# Side-chain edits in a minibinder against HopJ

The target is the bacterial type III effector protein HopJ.

Target sequence: MHLLEKIKTTPEEVSFTEVIDYIDEHYHFTPTPFKNGACLNEENQNNGSCKIFSFAQLNKLSEEQTLHLFGDYYRKDVLGSLDGTDHQNIRNFMKFGWDGIAFSGKALKSK

Starting binder sequence: SAEERLQAFQEQMERFQGRIGNFRQLIRSAKRLLREEIEAGSSDGAIAHTRHSVELYQELLADVIELKKAAIAAYLAAN

Folding the sequences together gives this model.
Amino acid sequence: MHLLEKIKTTPEEVSFTEVIDYIDEHYHFTPTPFKNGACLNEENQNNGSCKIFSFAQLNKLSEEQTLHLFGDYYRKDVLGSLDGTDHQNIRNFMKFGWDGIAFSGKALKSK
Amino acid sequence: SAEERLQAFQEQMERFQGRIGNFRQLIRSAKRLLREEIEAGSSDGAIAHTRHSVELYQELLADVIELKKAAIAAYLAAN
């Protein structure tokens, strides 16, 4: 099943590695600073999140679809410990959504 | 334009509605798990952890609802 179809129909089955591999295959990545609510991400600080959020914006994914792109980082680590301090980009996005995201430039360009 | 600002506000409200709905679903799922754990005689630690998760989801939902209220107030003040 194509990744974008999987995201639309069974997002809870999407893995983080699967998404990152797809992004690296189809896009040129430029490490780019971005804000995520109160979380400030400098160039190269959180490249996985940088890729995920940029990819999700380009493909107009919902906030819930975007969270599932983090796979078990979201579904197990974050949801398994809601008062934890790890994965701050996921935790901030759960609260602030797209309204909290601001990129300083283009992180992804289609190959 | 006023039309563009209204459309942006409506899209913002749709995003809040989605986020609130997602938290409500997470709360329903956690409460279902809690019931199942109690019925199954799960450990006190497992039950306490799930009960705490329900409380934390409810706090996050309340926070998002307050953010939505603030966004509405800001729009009305500007328009």
């Amino acid at each position: 099943m194509h990744l974008l179809e999987k995201i639309k129909t069974t997002p809870e089955e999407v893995s983080f590695t699967e998404v990152i591999d797809y992004i690296d295959e189809h896009y040129h990545f430029t490490p780019t600073p971005f804000k995520n609510g109160a979380c400030l991400n400098e160039e190269n600080q959180n490249n996985g999140s940088c890729k995920i959020f940029s990819f999700a914006q380009l493909n107009k994914l919902s906030e819930e679809q975007t969270l599932h792109l983090f796979g078990d980082y979201y579904r197990k680590d974050v949801l398994g410990s809601l008062d934890g301090t790890d994965h701050q980009n996921i935790r901030n996005f759960m609260k602030f959504g797209w309204d909290g995201i601001a990129f300083s430039g283009k992180a992804l360009k289609s190959k | 334009s006023a039309e563009e600002r209204l459309q942006a506000f409506q899209e913002q409200m749709e995003r809040f509605q989605g986020r609130i709905g997602n938290f409500r679903q997470l709360i329903r799922s956690a409460k279902r798990l809690l019931r199942e754990e109690i019925e199954a005689g799960s450990s006190d630690g497992a039950i306490a952890h799930t009960r705490h998760s329900v409380e934390l989801y409810q706090e996050l939902l309340a926070d998002v609802i307050e953010l939505k209220k603030a966004a509405i107030a800001a729009y009305l003040a500007a328009n």

All structures and outcomes described here come from computation, and none has been measured in an experiment.

## The face opposite target E63, E64 and K95 to D99

Round 1 makes the edit Q25->R on helix 1 of the binder, where the glutamine has no lasting contact with the target. Predicted binding is stronger than for the starting sequence, and this variant becomes the working design. The arginine forms a salt bridge with target E64. Its length and positive charge probably let it use an acidic side chain that the neutral amide leaves unpaired.

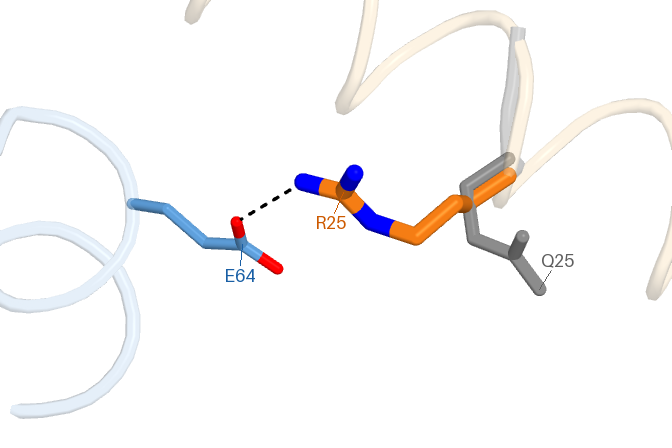
Q25->R beside target E64, with the old side chain in gray, the new one in orange and target residues in blue. Each close-up shows one of several predicted models, with close polar atoms joined by dashes; a bond that most other predictions lack is treated as absent in the text.

Round 2 tries R15->V, earlier in helix 1, replacing an arginine that lies against target W98 and pairs with target D99. The variant is a far poorer predicted binder and is set aside. It cannot be placed on the target with confidence, so there are no new contacts to read. A short, branched valine presumably supplies neither the reach nor the charge needed here.

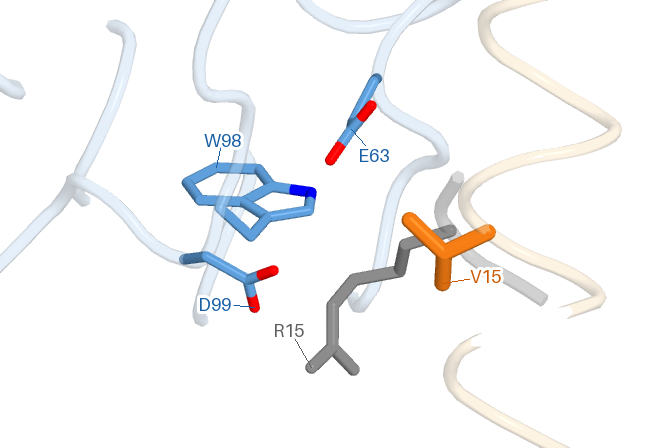
R15->V with target E63, W98 and D99.

In round 3 the edit is V64->L on helix 2, where the valine rests against target K95. Predicted binding is much weaker, and valine stays. The leucine only grazes K95, while binder D63 loses its packing and salt bridge with that lysine, and binder R19 packs against target E63 instead of K95. The larger side chain seems to upset the whole arrangement around the lysine, which could explain why a conservative edit costs so much.

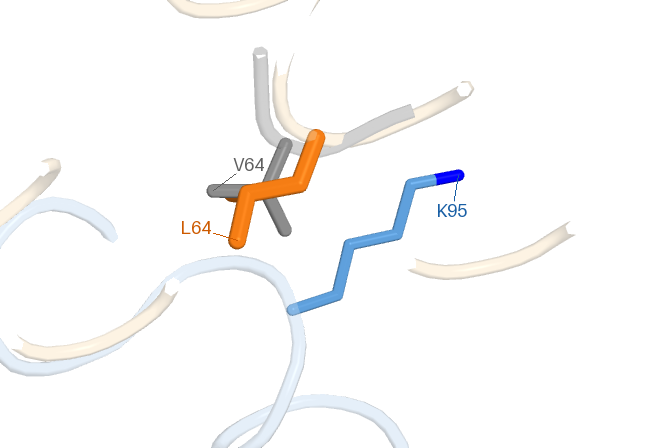
V64->L next to target K95.

Round 4 brings R19->S to helix 1. This arginine forms salt bridges with target E63 and D99, and it both packs against target K95 and F96 and hydrogen-bonds to their backbone. With serine the design is a much poorer predicted binder, so the edit is dropped. No reliable pose emerges. Serine is probably too small to tie these groups together, and it has no charge to offer the carboxylates.

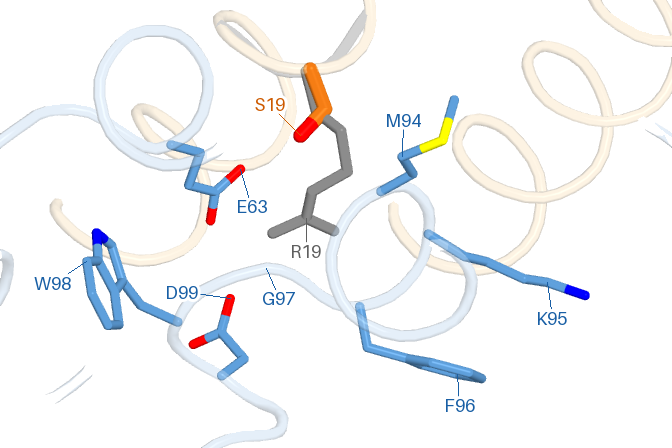
R19->S, overlaid on the working design's pose, with target E63 and the stretch from M94 to D99.

## Helix 2 beside target L79 and L82

Round 5 makes Y57->A, at a tyrosine that leans on target L79 and L82 in the working design. The result is a better predicted binder, and A57 is carried forward with R25. Alanine itself hardly reaches L82, but binder L60 now settles against it. Binder R19 also trades its packing on target K95 for E63 and G97, and binder N22 eases off target E64. Removing the bulky ring may let the helices seat more comfortably, a reminder that a side chain can touch the target without helping.

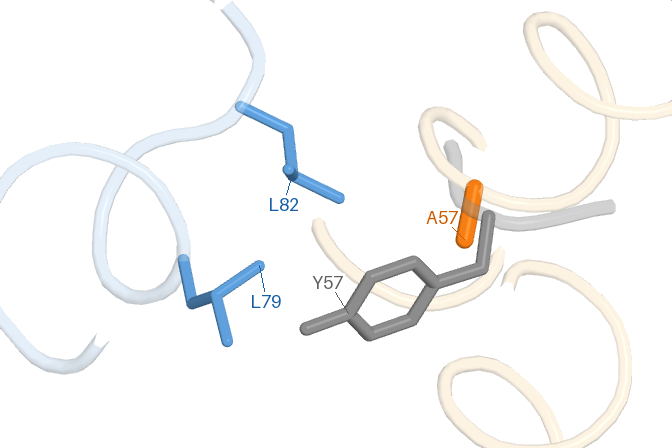
Y57->A with target L79 and L82.

## Charge pairs at target E63, K95 and D99

Round 6 tests R15->M, where the arginine now lies against target E63 and W98 and bridges to D99. Predicted binding is far weaker, and the working design keeps R15. Methionine makes only glancing contact with those residues, and binder R19 loses its own salt bridge to D99 along with its packing on target E63 and G97. A long, flexible chain is apparently not enough without the charged tip, and R15 may also help hold R19 in place.

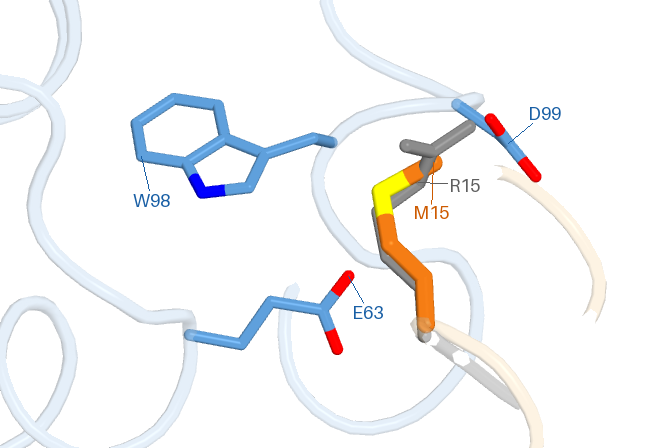
R15->M among target E63, W98 and D99.

Round 7 introduces R19->E. The arginine at this stage packs against target E63, F96 and G97, pairs with E63 and D99, and donates a hydrogen bond to the F96 backbone. This variant is a far poorer predicted binder and is not kept. Its position on the target is too uncertain to assign contacts, but a carboxylate between E63 and D99 would be expected to repel both.

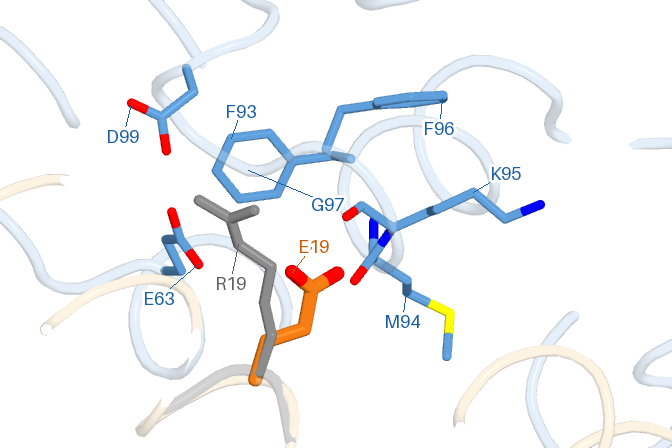
R19->E, overlaid on the working design's pose, with target E63, F93 to G97, and D99.

In round 8, D63->N changes the helix 2 aspartate that lies against target K95 and forms a salt bridge with it. Predicted binding weakens, so aspartate remains. The asparagine finds no stable partner, binder V64 and L67 come away from K95, and binder R19 leaves target G97. New contacts from binder L60 to K95 and from binder N22 to target Y74 do not make up the difference. Since asparagine is nearly the same shape as aspartate, the likely cause is losing the charge with no added surface to compensate.

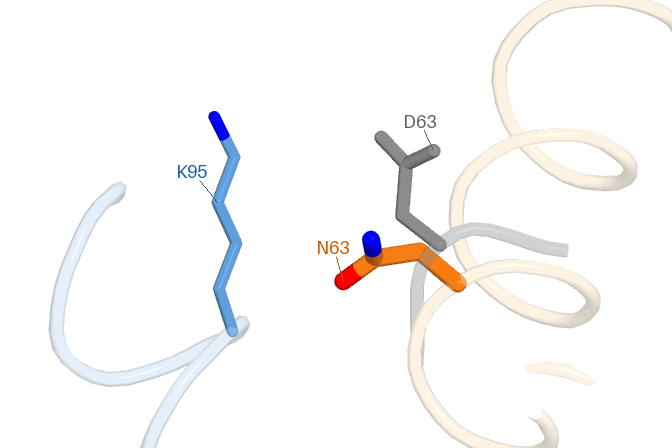
D63->N beside target K95.

Round 9 makes R15->P, at the arginine that contacts target E63 and W98 and pairs with D99. The design becomes a much poorer predicted binder, and the edit is discarded. There is no trustworthy model of this complex. Besides removing the charge, proline lacks the backbone NH used in helical hydrogen bonding, so it may distort helix 1 as well.

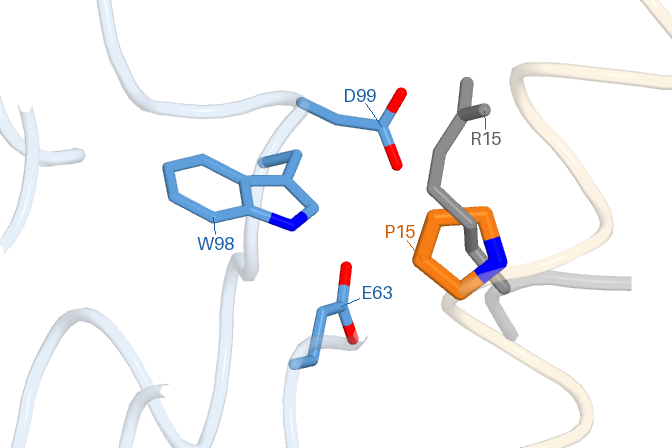
R15->P, overlaid on the working design's pose, with target E63, W98 and D99.

Round 10 tries R19->K, at the arginine that links target E63 and D99, packs against E63, F96 and G97, and bonds to the F96 backbone. Predicted binding is much weaker, and R19 stays. Lysine keeps the salt bridge to E63 and packs against E63 and target K95, but it misses D99 and the backbone. Binder H49 also loses its hydrogen bond to target G80. Positive charge alone seems insufficient: arginine's flat guanidinium can span partners that lysine's compact amino group cannot reach at once.

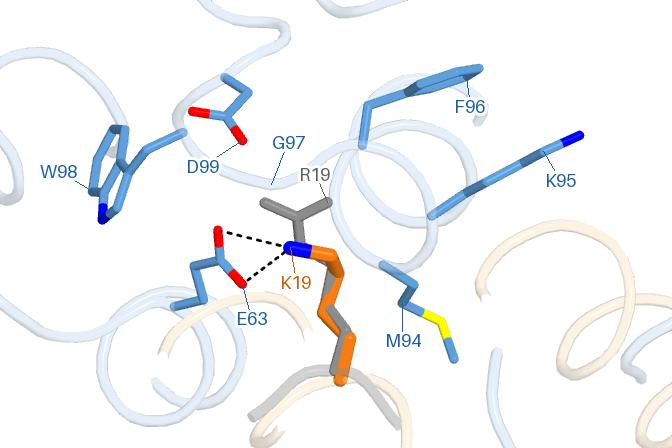
R19->K with target E63 and residues M94 to D99.

## The target loop at L82 and D83

In round 11, L56->F replaces a helix 2 leucine that sits against target L82 and D83. Predicted binding is about the same, and the working design is unchanged. Phenylalanine covers the same residues and binder H52 gains packing on D83, while binder L60 leaves L82 and the bond from binder H49 to the target G80 backbone disappears. The gains and losses plausibly cancel.

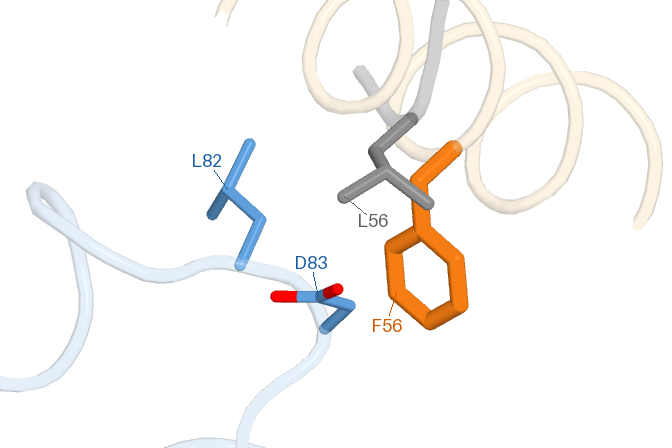
L56->F with target L82 and D83.

Round 12 makes S53->F, about a turn earlier on helix 2, where serine just brushes target L82. The variant is neither a better nor a poorer predicted binder, so serine is retained. The ring packs against target L79 and L82, and binder R19 shifts its packing from target E63 and G97 to M94 and K95. The contacts alone do not explain why the added hydrophobic packing brings no benefit.

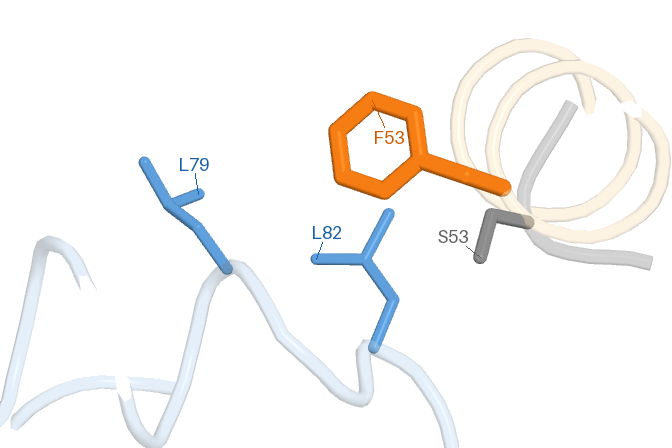
S53->F near target L79 and L82.

## Around target E64 and D83

Round 13 tests N22->M on helix 1, where the asparagine only skims target E64, L67 and Y74. Predicted binding is stronger, and M22 joins R25 and A57 in the working design. Methionine packs against target E64, L67 and M94. Its longer, flexible, nonpolar chain probably fills a partly hydrophobic patch that a short polar amide cannot cover well.

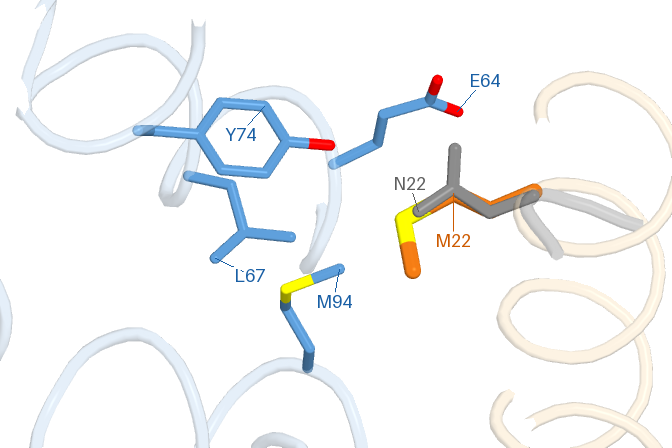
N22->M with target E64, L67, Y74 and M94.

Round 14 applies R25->H to the arginine paired with target E64. This gives a poorer predicted binder, and arginine is kept. Histidine holds no consistent contact with the target, and binder M22 loses its packing against E64 too. Being shorter and mostly uncharged at neutral pH, histidine is probably unable to hold the glutamate.

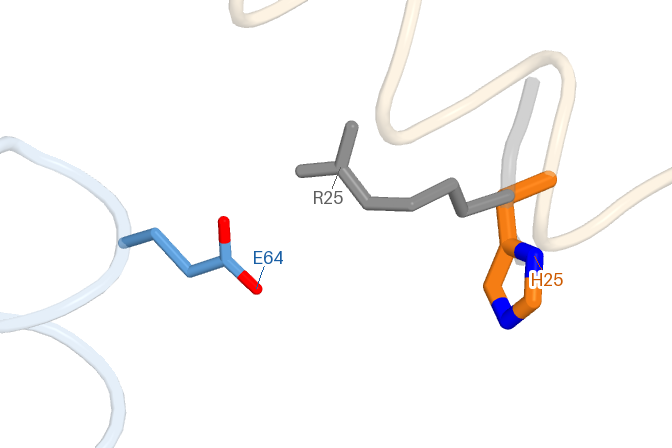
R25->H beside target E64.

In round 15 the edit is L56->R, at the helix 2 leucine lying across target L82 and D83. Predicted binding shows little change, and leucine stays. The arginine packs against D83 but gives up L82, and no salt bridge appears despite the neighbouring carboxylate. Taken with the phenylalanine variant, this suggests a tolerant position with no strong preference among these large side chains.

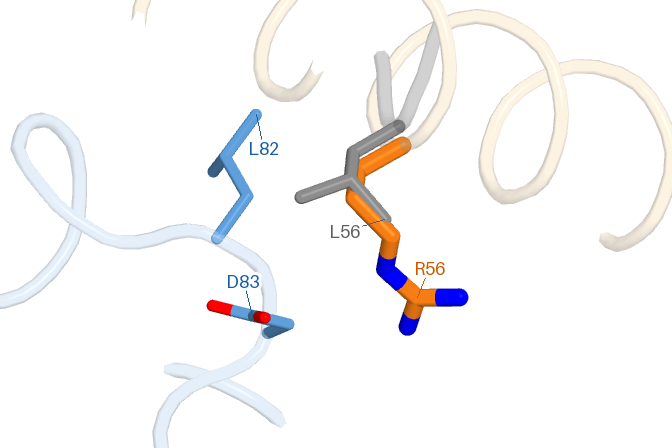
L56->R with target L82 and D83.

Round 16 makes R25->K, again at the salt-bridge partner of target E64. The variant is a comparable predicted binder, and the working design continues with arginine. Lysine preserves the bridge to E64. A positive charge on a long chain thus appears to be enough at binder position 25, in contrast to position 19, where the side chain has several partners to satisfy.

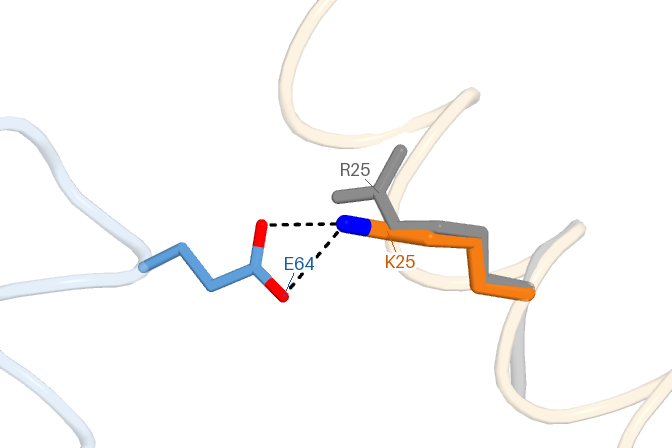
R25->K next to target E64.

## Surfaces at target K95, F96 and L79

Round 17 tries D63->Y, at the helix 2 aspartate that packs and pairs with target K95. Predicted binding holds roughly level, and the edit is not adopted. Tyrosine gives up the salt bridge but lies against both K95 and target F96, while binder L60 takes over from binder V64 and L67 in touching K95. The ring's extra packing may repay the lost charge, which the smaller asparagine cannot do.

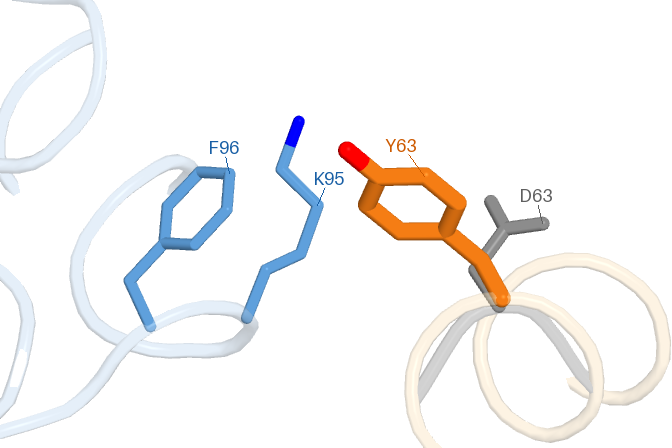
D63->Y with target K95 and F96.

Round 18 introduces L26->Y on helix 1, where leucine rests on target L79. The design is about as good a predicted binder as before, so leucine remains. Tyrosine packs against target L79 and L82 and hydrogen-bonds to the L79 backbone, but binder M22 loses contact with target M94. That loss, or the cost of stripping water from the hydroxyl, may offset the new interactions.

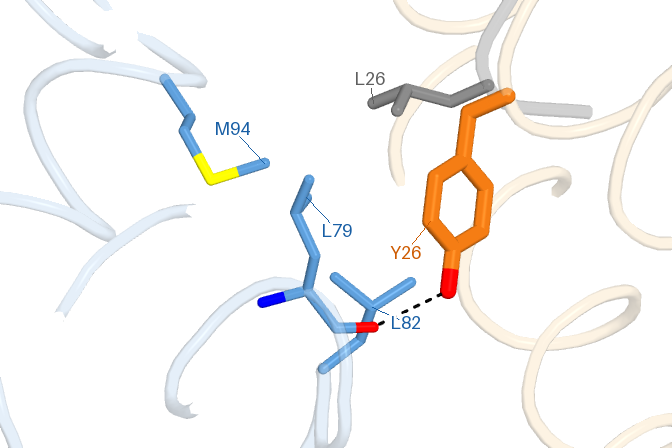
L26->Y among target L79, L82 and M94.

In round 19, L67->M alters the binder's helix 2 leucine that touches target K95 and F96. Predicted binding is essentially unchanged, and the working design stands. Methionine reaches the same residues, although binder R19, M22 and V64 lose their packing on target G97, M94 and K95, respectively. Either nonpolar side chain seems able to cover this surface.

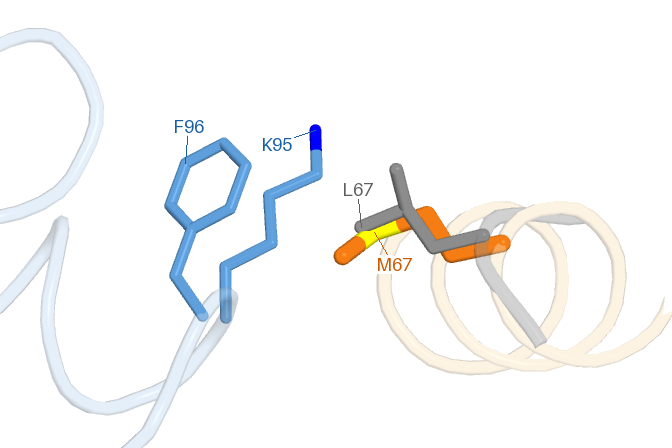
L67->M beside target K95 and F96.

## The whole interface

The best design in the series is the working design from round 13, carrying N22->M/Q25->R/Y57->A. It is a far better predicted binder than the starting sequence, and its interface is modelled with confidence.

Final binder sequence: SAEERLQAFQEQMERFQGRIGMFRRLIRSAKRLLREEIEAGSSDGAIAHTRHSVELAQELLADVIELKKAAIAAYLAAN

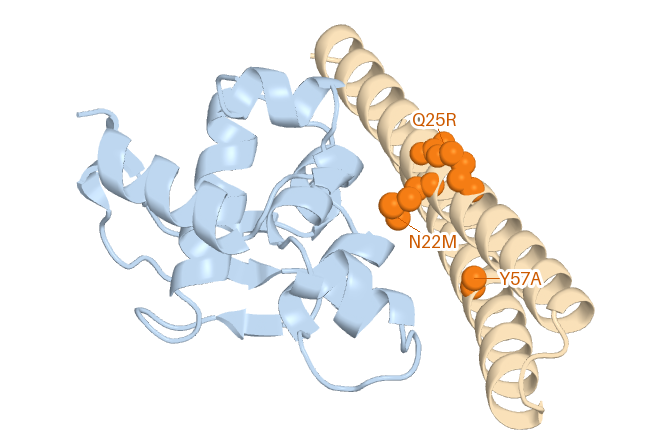
The final complex, with the target in pale blue, the binder in pale orange and the side chains from N22->M/Q25->R/Y57->A as orange spheres.

Above all, the predictions favor arginine at binder positions 15 and 19. R15 lies against target W98 and pairs with D99, while R19 joins target E63 and D99 to the backbone of K95 and F96. Every replacement tried at either position makes predicted binding far weaker, even lysine at 19. Further along helix 1, the predictions favor a flexible nonpolar methionine at 22, facing target L67 and M94, and a long cation at 25, either arginine or lysine, for target E64. Binder F23 and L26 add packing on target M94 and L79, though F23 is untested.

On helix 2, the favored setting for target K95 is valine at binder position 64, leucine or methionine at 67, and either a charge partner or a broad ring at 63, as aspartate and tyrosine provide. Near the target loop, alanine is preferred to tyrosine at binder position 57, with binder L60 resting on target L82. Binder H49 and H52 hydrogen-bond to target G80 and D83, but no edit tests their importance.

The changes to avoid, on these predictions, are replacing binder R15 or R19, losing the charge at 25, enlarging V64 to leucine, and neutralizing D63 with nothing in return. Larger side chains at binder positions 26, 53 and 56 are tolerated, but those tried leave predicted binding about where it was, even when they add contacts.